A lone tyrosine, set on a helix beside strands and loops rich in charged and polar residues, marked the site chosen on toxin HicA from Alphaproteobacteria. The binder was an antibody Fv, numbered here sequentially along each chain and not by an antibody scheme. All structures and binding outcomes were computational estimates, and none was measured.

Target sequence: MVKPAKLYQQLLASRAGVISFRDFVRLLEAFGFVHDRTIGSHRQYVHPKVPRSLPVQPTGKDAKRYQVRELLDIVEAYGLHIEK

Starting binder, the first baseline: VH: QVQLQESGPGLVKPSQTLSLTCSFSGFSLSDDSLLVGWIRQPSGKGLEWLAHIDSDDIKNYNPSLKSRLTISKDTSKNQVSLKITSVTAADTAVYFCARTSIPLQAIDSWGQGTLVTVSS VL: DIQMTQSTSSLSASVGDRVTITCRASQSIRNDINWYQQKPGKAVKLLIYWNTELHSGVPSRFSGSGSGTDYTLTISSLQQEDFATYFCQQVYSDPPTFGQGTKLEIK

In silico complex, binder last:
């Protein structure tokens, strides 16, 4: 399994890159997001520094492209870093 | 440029099935950041969310109405449909088609609505 | 379900007034609130999402504020085109629910 820091660098190098849903959740959690609640088909992930929840829909293979972009934008906007 | 337009029967008799179609333009449900769904407003009352559907055909229903609701889509025709079975006078309302931006968690485009009256 | 209450169903005001419309949630919704404007014969418009974020194309005289259970929409200087019905909506938990609306009428 690729370490979260490397996953993050790979996504930064290719903003249109594809990531499995499993690896996307690993990356979310490495940034400090936790699953707070589920609304319909979307898990709501929260972070202490982020004022709103991040909706994440489980998929059987790849994470949805908008979810990857939204995570990367939130990481930049709120200065998040991988917790290790 | 984004437009949603509802069509429906106008008048439905009690116990029948109400069928609604939303035709939209300026976007496609192939966009996985969007939901299309239905909101209704009974006369002189507030808005009630009914259902929505996404690009992967994942459907979500208001639990209080779930047993009577069926939402479906035809992505190639830019259409979303709703059926409500076993209607009563309580189903008389203006029905709105609505597009939700998943990242915003907000309805960013609405149709003008279509009145459906359930009359005995 | 989370109940959203707009305690004022109708409000009269004049052009140029500062208007405040309130919305109370039956439990904390952590700023997961949207505001919409409804005029007869027109499509409903999104004004504000995430409590405080102005939707594209919405005039800056509109603003949202509040926290926890108590939220407000403010129009800083009322214009003729602002006479409408305003709804809050919580999106914190399913089903998303709306307030009953506040109708803003010309005095």
């Amino acid at each position: 399994m690729v370490k979260p820091a490397k996953l993050y660098q790979q996504l930064l190098a290719s903003r249109a890159g594809v990531i499995s849903f499993r690896d996307f959740v690993r990356l979310l959690e490495a940034f400090g997001f936790v699953h707070d609640r589920t609304i319909g088909s979307h898990r709501q992930y929260v972070h202490p520094k982020v004022p709103r929840s991040l909706p994440v829909q489980p998929t059987g293979k790849d994470a949805k492209r908008y979810q990857v972009r939204e995570l990367l934008d939130i990481v930049e906007a709120y200065g998040l870093h991988i917790e290790k | 440029q984004v437009q949603l337009q509802e069509s429906g029967p106008g008048l439905v008799k009690p116990s029948q099935t109400l069928s609604l179609t939303c035709s939209f333009s300026g976007f496609s449900l192939s966009d996985d950041s969007l939901l299309v769904g239905w909101i209704r407003q009974p006369s002189g009352k507030g808005l009630e969310w009914l259902a929505h559907i996404d690009s992967d055909d994942i459907k979500n229903y208001n639990p209080s109405l779930k047993s009577r609701l069926t939402i479906s889509k035809d992505t190639s025709k830019n259409q979303v449909s709703l059926k409500i079975t076993s209607v009563t006078a309580a189903d008389t309302a203006v029905y709105f088609c609505a597009r939700t931006s998943i990242p915003l968690q907000a309805i960013d485009s609405w149709g003008q609505g279509t009145l459906v009256t359930v009359s005995s | 379900d989370i109940q959203m209450t707009q305690s004022t169903s109708s409000l009269s005001a004049s052009v140029g007034d500062r208007v405040t419309i309130t919305c109370r949630a039956s439990q904390s919704i952590r700023n997961d609130i949207n505001w919409y404007q409804q005029k007869p014969g027109k499509a409903v418009k999104l004004l504000i999402y995430w409590n405080t974020e102005l939707h594209s194309g919405v005039p800056s005289r509109f603003s949202g504020s509040g926290s926890g259970t108590d939220y407000t929409l403010t129009i800083s200087s009322l214009q003729q085109e602002d006479f409408a019905t305003y709804f809050c909506q919580q999106v914190y938990s399913d089903p998303p629910t709306f307030g009953q609306g506040t109708k803003l009428e010309i005095k």

## Round 1: Heavy-chain D32E

Heavy-chain D32, in CDR-H1, lay against target K64 and Y66 and hydrogen-bonded to the backbone of R65. In this model, D32E appeared to leave the binder better at binding HicA, and it joined the baseline. Glutamate kept the packing but lost the hydrogen bond, and other contacts lapsed, including a salt bridge from heavy-chain D54 to target K64. The contacts did not explain the gain.

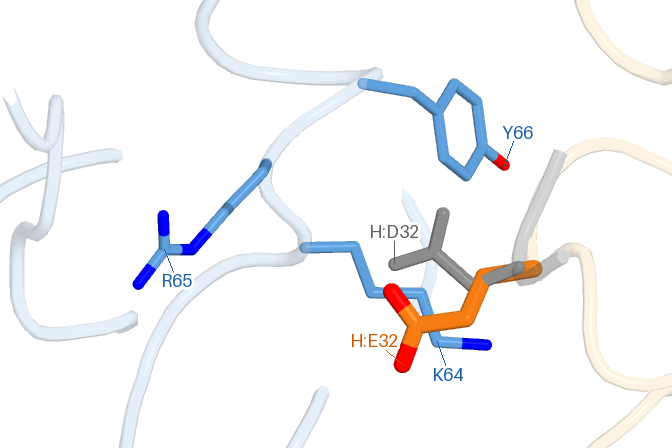
Heavy-chain D32E is shown with the old side chain gray, the new one orange, and target K64, R65 and Y66 blue. In every panel, a dashed line is a polar contact in that particular model; a bond that most other predictions lack is treated as absent in the text.

## Round 2: Heavy-chain N60F

Heavy-chain N60, in CDR-H2, only grazed target G40. The complex bearing N60F was predicted to be far looser than the baseline, and the swap was dropped. Phenylalanine pressed against target G40 and S41, a loop that may have offered too little room or nonpolar surface for a ring.

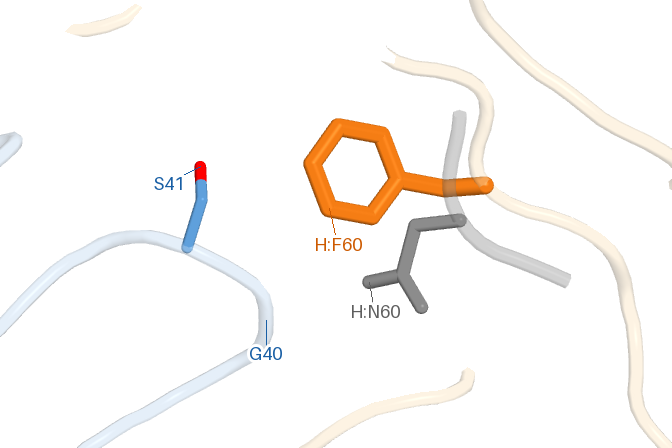
Heavy-chain N60F is shown beside target G40 and S41.

## Round 3: Light-chain Y92S

Light-chain Y92, in CDR-L3, rested against target R37 and hydrogen-bonded to it through its own backbone. With Y92S, predicted affinity fell sharply, so tyrosine stayed. Serine kept the backbone bond and added another hydrogen bond to R37, but lost the packing. A broad ring against the arginine was probably worth more than the extra polar contact.

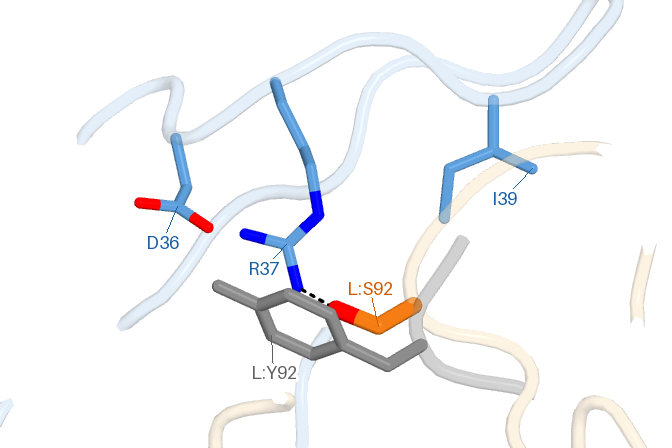
Light-chain Y92S is shown with target D36, R37 and I39.

## Round 4: Light-chain Y92W

The same tyrosine on target R37 was next exchanged for a larger aromatic. Introducing Y92W brought a decline in modelled binding, and the baseline stood. Tryptophan preserved both the packing and the backbone bond, so the contacts gave no clear cause. Tyrosine's shape may simply have fitted better.

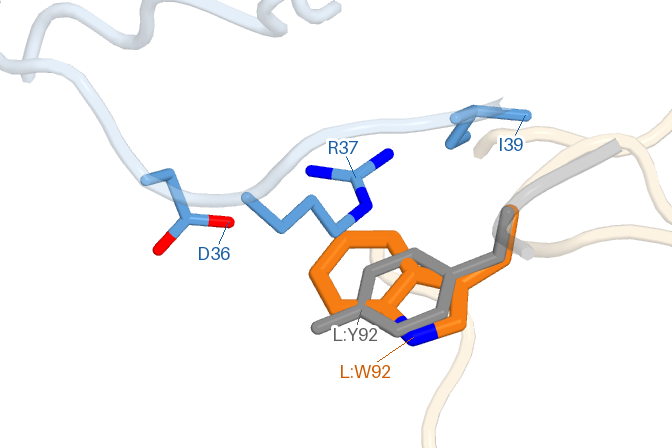
Light-chain Y92W appears beside target D36, R37 and I39.

## Round 5: Light-chain D32W

Light-chain D32, in CDR-L1, formed a salt bridge with target R37. In the model, D32W left the binder no better or worse at binding, and it was not adopted. Tryptophan gave up the bridge and leaned on target S53, while heavy-chain D54 regained its bridge to target K64 and heavy-chain Q105 hydrogen-bonded to target Q44. Gains and losses may have cancelled.

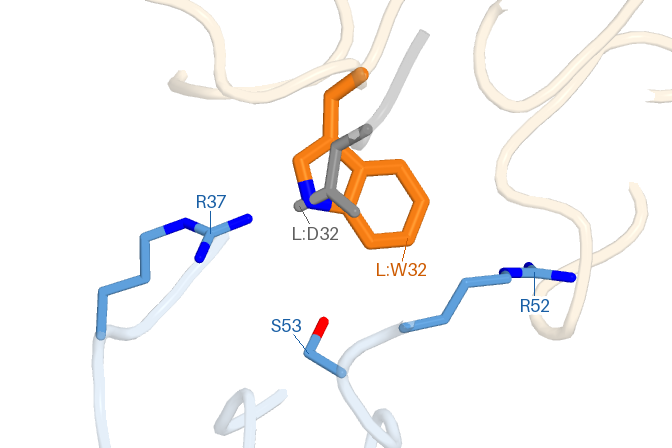
Light-chain D32W is shown with target R37, R52 and S53.

## Round 6: Light-chain D94N

Light-chain D94, in CDR-L3, touched target I39 and hydrogen-bonded to the backbone of G40. The computed complex with D94N was about as tight as the baseline, which was retained. Asparagine kept the I39 contact without the hydrogen bond, suggesting that neither that bond nor the charge mattered much.

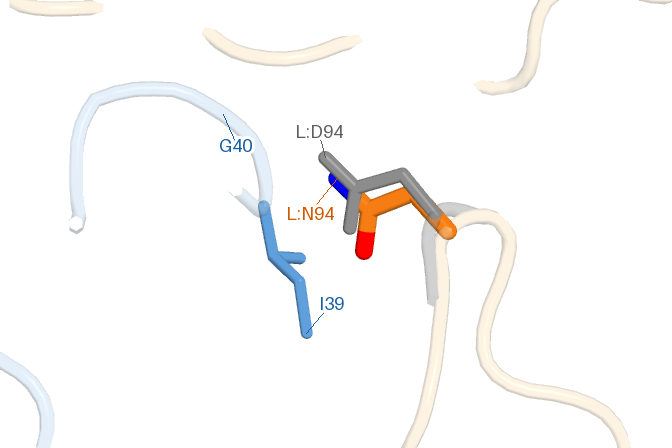
Light-chain D94N appears beside target I39 and G40.

## Round 7: Heavy-chain D54A

Heavy-chain D54, in CDR-H2, hydrogen-bonded to target Q57. When the binder was modified by D54A, its predicted affinity fell, and aspartate was kept. Alanine made no lasting target contact, although light-chain R30 now met target V46. Losing the polar partner for Q57 was the likely cost.

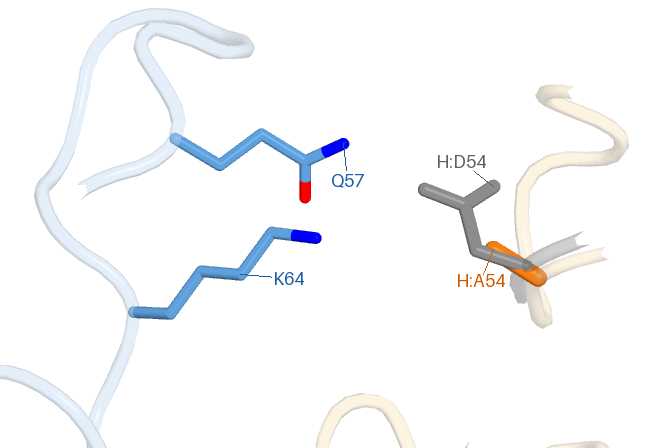
Heavy-chain D54A is shown with target Q57 and K64.

## Round 8: Heavy-chain I58L

Heavy-chain I58, also in CDR-H2, brushed target S41 and Q57. Introducing I58L gave weaker computed binding, and the swap was discarded. Leucine brushed the same residues, leaving the loss unexplained by contacts. Isoleucine's branching near the backbone may have helped shape the loop.

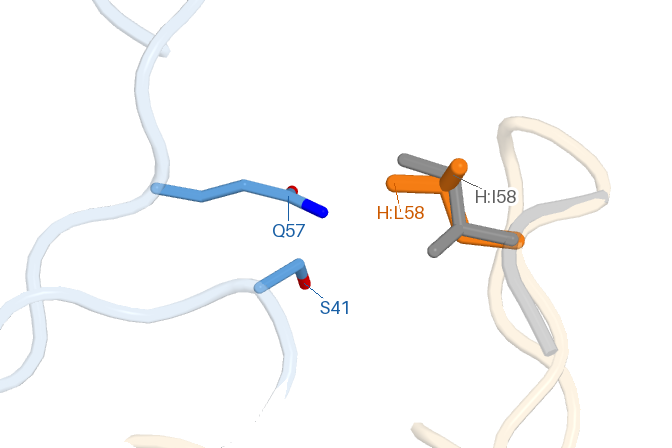
Heavy-chain I58L appears near target S41 and Q57.

## Round 9: Heavy-chain P103H

Heavy-chain P103, in CDR-H3, sat against target Y66. In this model, P103H appeared to make no real difference to binding, so proline remained. Histidine kept the Y66 contact, and both it and heavy-chain L104 gained backbone hydrogen bonds to target R52. The position apparently tolerated a larger residue, though the added bonds brought no net benefit.

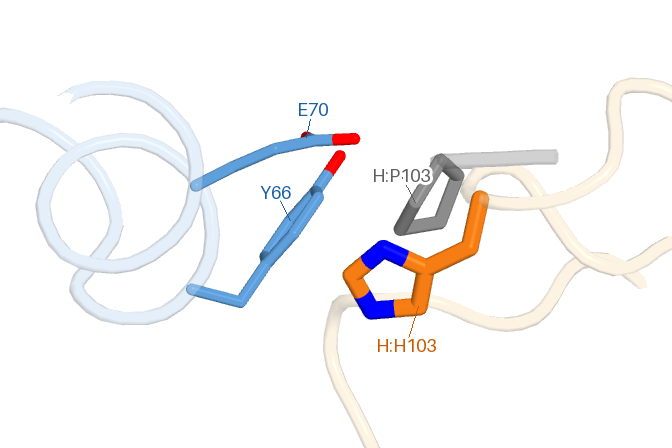
Heavy-chain P103H is shown with target Y66 and E70.

## Round 10: Heavy-chain E32Y+I58Y, light-chain R30K+D32W

Heavy-chain E32 lay against target K64 and Y66, and heavy-chain I58 skimmed target S41 and Q57. Light-chain R30 bridged to target D36 while near the like charge of R37, and light-chain D32 bridged to that same arginine. The complex bearing all four swaps was predicted to be far looser, and the baseline stood. The binder could not be placed reliably on the target, so no new contacts could be read and no single swap blamed.

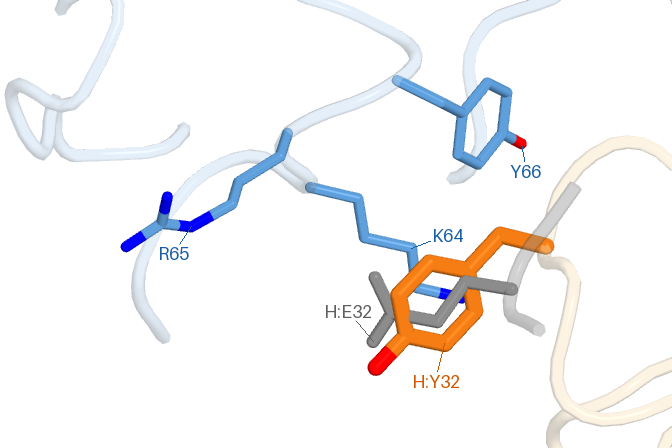
Heavy-chain E32Y is shown with target K64, R65 and Y66.

## Round 11: Heavy-chain P103R, light-chain D32Y+E53Q+V91R

Heavy-chain P103 rested on target Y66, and light-chain D32 paired with target R37. Light-chain E53, in CDR-L2, had no stable contact, while light-chain V91, in CDR-L3, just reached target I39. With these four swaps, predicted affinity rose, and all entered the baseline.

Heavy-chain R103 kept the Y66 contact and formed a salt bridge with target E70. Light-chain Y32 lay against target R37 and S53 and hydrogen-bonded to the S53 backbone, while heavy-chain Q105 bonded to target Q44. Light-chain Q53 still lacked a steady partner, and light-chain R91 only grazed target R37 and I39. The new charge pair and aromatic packing were plausible contributors, but neither was tested alone.

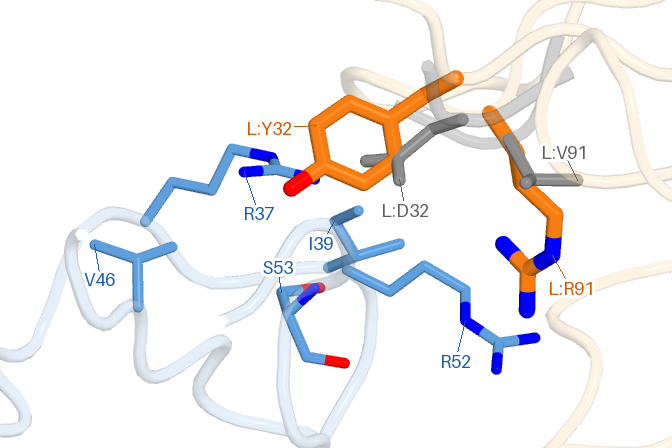
Light-chain D32Y+V91R is shown with target R37, I39, V46, R52 and S53.

## Round 12: Heavy-chain D56Y

Heavy-chain D56, in CDR-H2, hydrogen-bonded to target T59 and formed a salt bridge with K64. Introducing D56Y produced a steep decline in modelled binding, and it was rejected. Tyrosine lay against K64 but made neither polar interaction, and hydrogen bonds elsewhere to target Q44 and S53 disappeared. A ring was probably a poor substitute for a compact carboxylate beside this lysine.

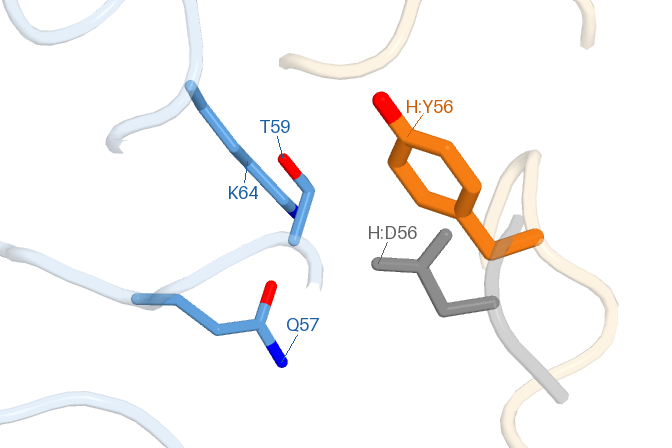
Heavy-chain D56Y appears beside target Q57, T59 and K64.

## Round 13: Heavy-chain L35A

Heavy-chain L35, in CDR-H1, had no persistent contact with the target. In the model, L35A left the binder better at binding, and it was carried forward. Alanine made no steady contact either, but heavy-chain R103 gained packing against target E70, and heavy-chain Q105 against target Q44 and P55. Hydrogen bonds to target S53 were lost, as was the contact of heavy-chain I102 with P55. Removing bulk may have let CDR-H3 settle more favorably.

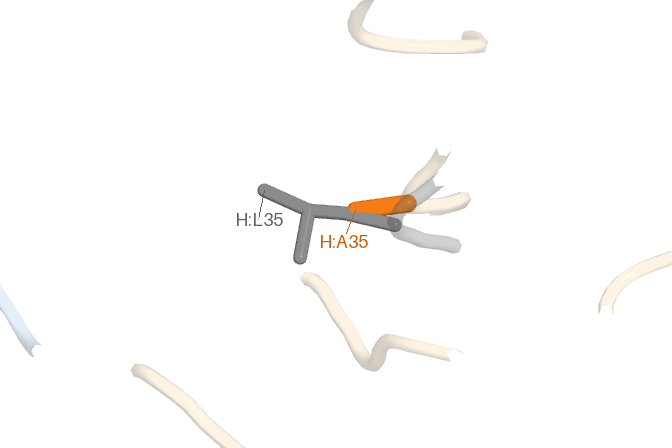
Heavy-chain L35A is shown with no target residue close enough to draw.

## Round 14: Heavy-chain D56E+R103L, light-chain Y32W+D94T

Heavy-chain D56 bridged to target K64, while heavy-chain R103 engaged target R52, Y66 and E70. Light-chain Y32 hydrogen-bonded to target D36 and nestled among D36, R37, I39 and Q44, and light-chain D94 skimmed target I39 and G40. The complex with these swaps was computed to be much looser than the baseline, and none was kept.

Heavy-chain E56 preserved its bridge. Heavy-chain L103 touched target P55, Y66 and E70 but lost the E70 bridge and the backbone bond to R52. Light-chain W32 lost hold of target D36, and light-chain T94 had no steady partner. The missing polar contacts may have mattered, but their shares could not be separated.

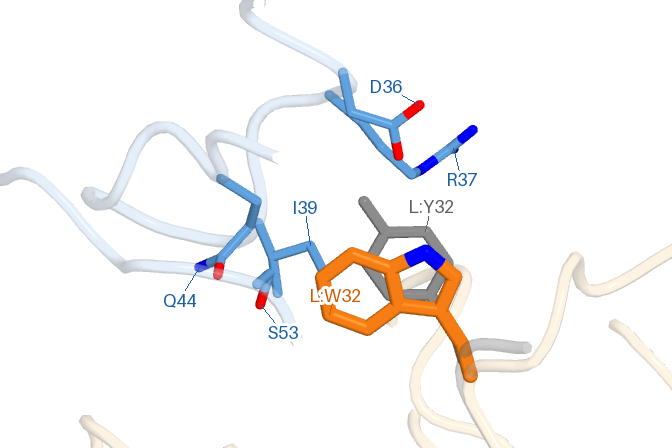
Light-chain Y32W, one of this round's swaps, is shown with target D36, R37, I39, Q44 and S53.

## Round 15: Light-chain Y32W

Y32W alone replaced the tyrosine that bonded to target D36 and also touched R37, I39 and Q44. Predicted affinity fell steeply, and tyrosine stayed. Tryptophan met target I39, Q44 and S53 but no longer D36 or R37, and heavy-chain Q105 lost its bond to target Q44 and its contact with P55. Since tryptophan had merely matched aspartate in an earlier baseline, tyrosine's hydroxyl and smaller ring probably mattered more than aromatic bulk.

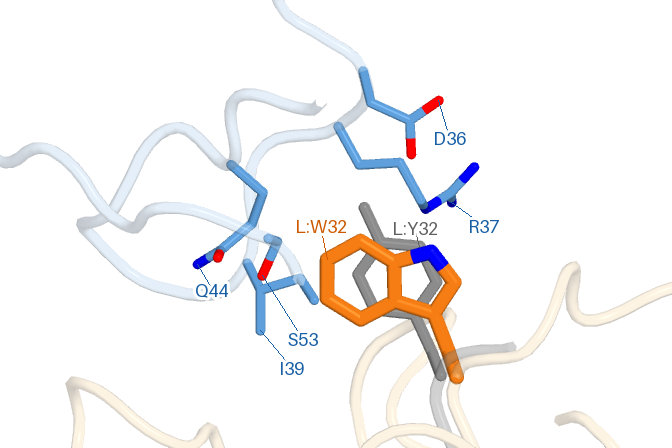
Light-chain Y32W appears among target D36, R37, I39, Q44 and S53.

## What the predictions favored

The best design came from round 13 and carried heavy-chain D32E+L35A+P103R and light-chain D32Y+E53Q+V91R. It was predicted to bind far better than the start, with a confidently modelled interface.

Final binder: VH: QVQLQESGPGLVKPSQTLSLTCSFSGFSLSDESLAVGWIRQPSGKGLEWLAHIDSDDIKNYNPSLKSRLTISKDTSKNQVSLKITSVTAADTAVYFCARTSIRLQAIDSWGQGTLVTVSS VL: DIQMTQSTSSLSASVGDRVTITCRASQSIRNYINWYQQKPGKAVKLLIYWNTQLHSGVPSRFSGSGSGTDYTLTISSLQQEDFATYFCQQRYSDPPTFGQGTKLEIK

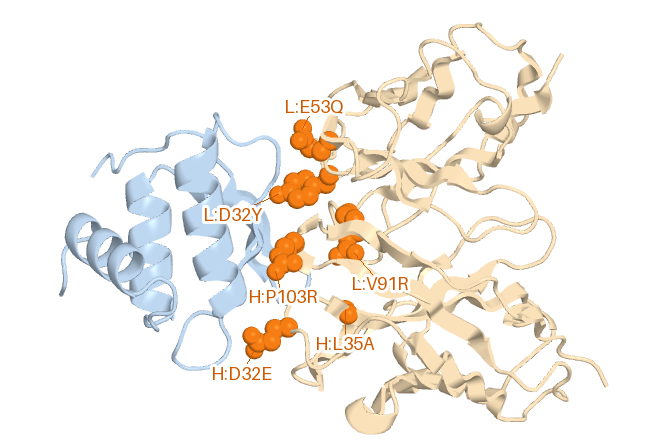
The final complex is shown with the target pale blue, the binder pale orange, and side chains that differ from the start as orange spheres.

Around target D36 and R37, the predictions favored tyrosines at light-chain 32 and 92, each combining packing with hydrogen bonding. Light-chain R30 paired with target D36, and light-chain W50 covered target V46 and P51 to S53, though neither was varied alone.

Around target Q57 and K64, they favored aspartates at heavy-chain 54 and 56. Target Y66 was met by glutamate at heavy-chain 32 and arginine at heavy-chain 103, which also paired with target E70, although the arginine's benefit was never isolated. Away from direct contact, a small residue at heavy-chain 35 was preferred, and it came with added packing of heavy-chain Q105 on target Q44 and P55.

The predictions disfavored tryptophan in place of either light-chain tyrosine, serine at light-chain 92, alanine at heavy-chain 54, leucine at heavy-chain 58, and the aromatic rings tried at heavy-chain 56 and 60. A close match of shape and polarity appeared to count for more than added bulk.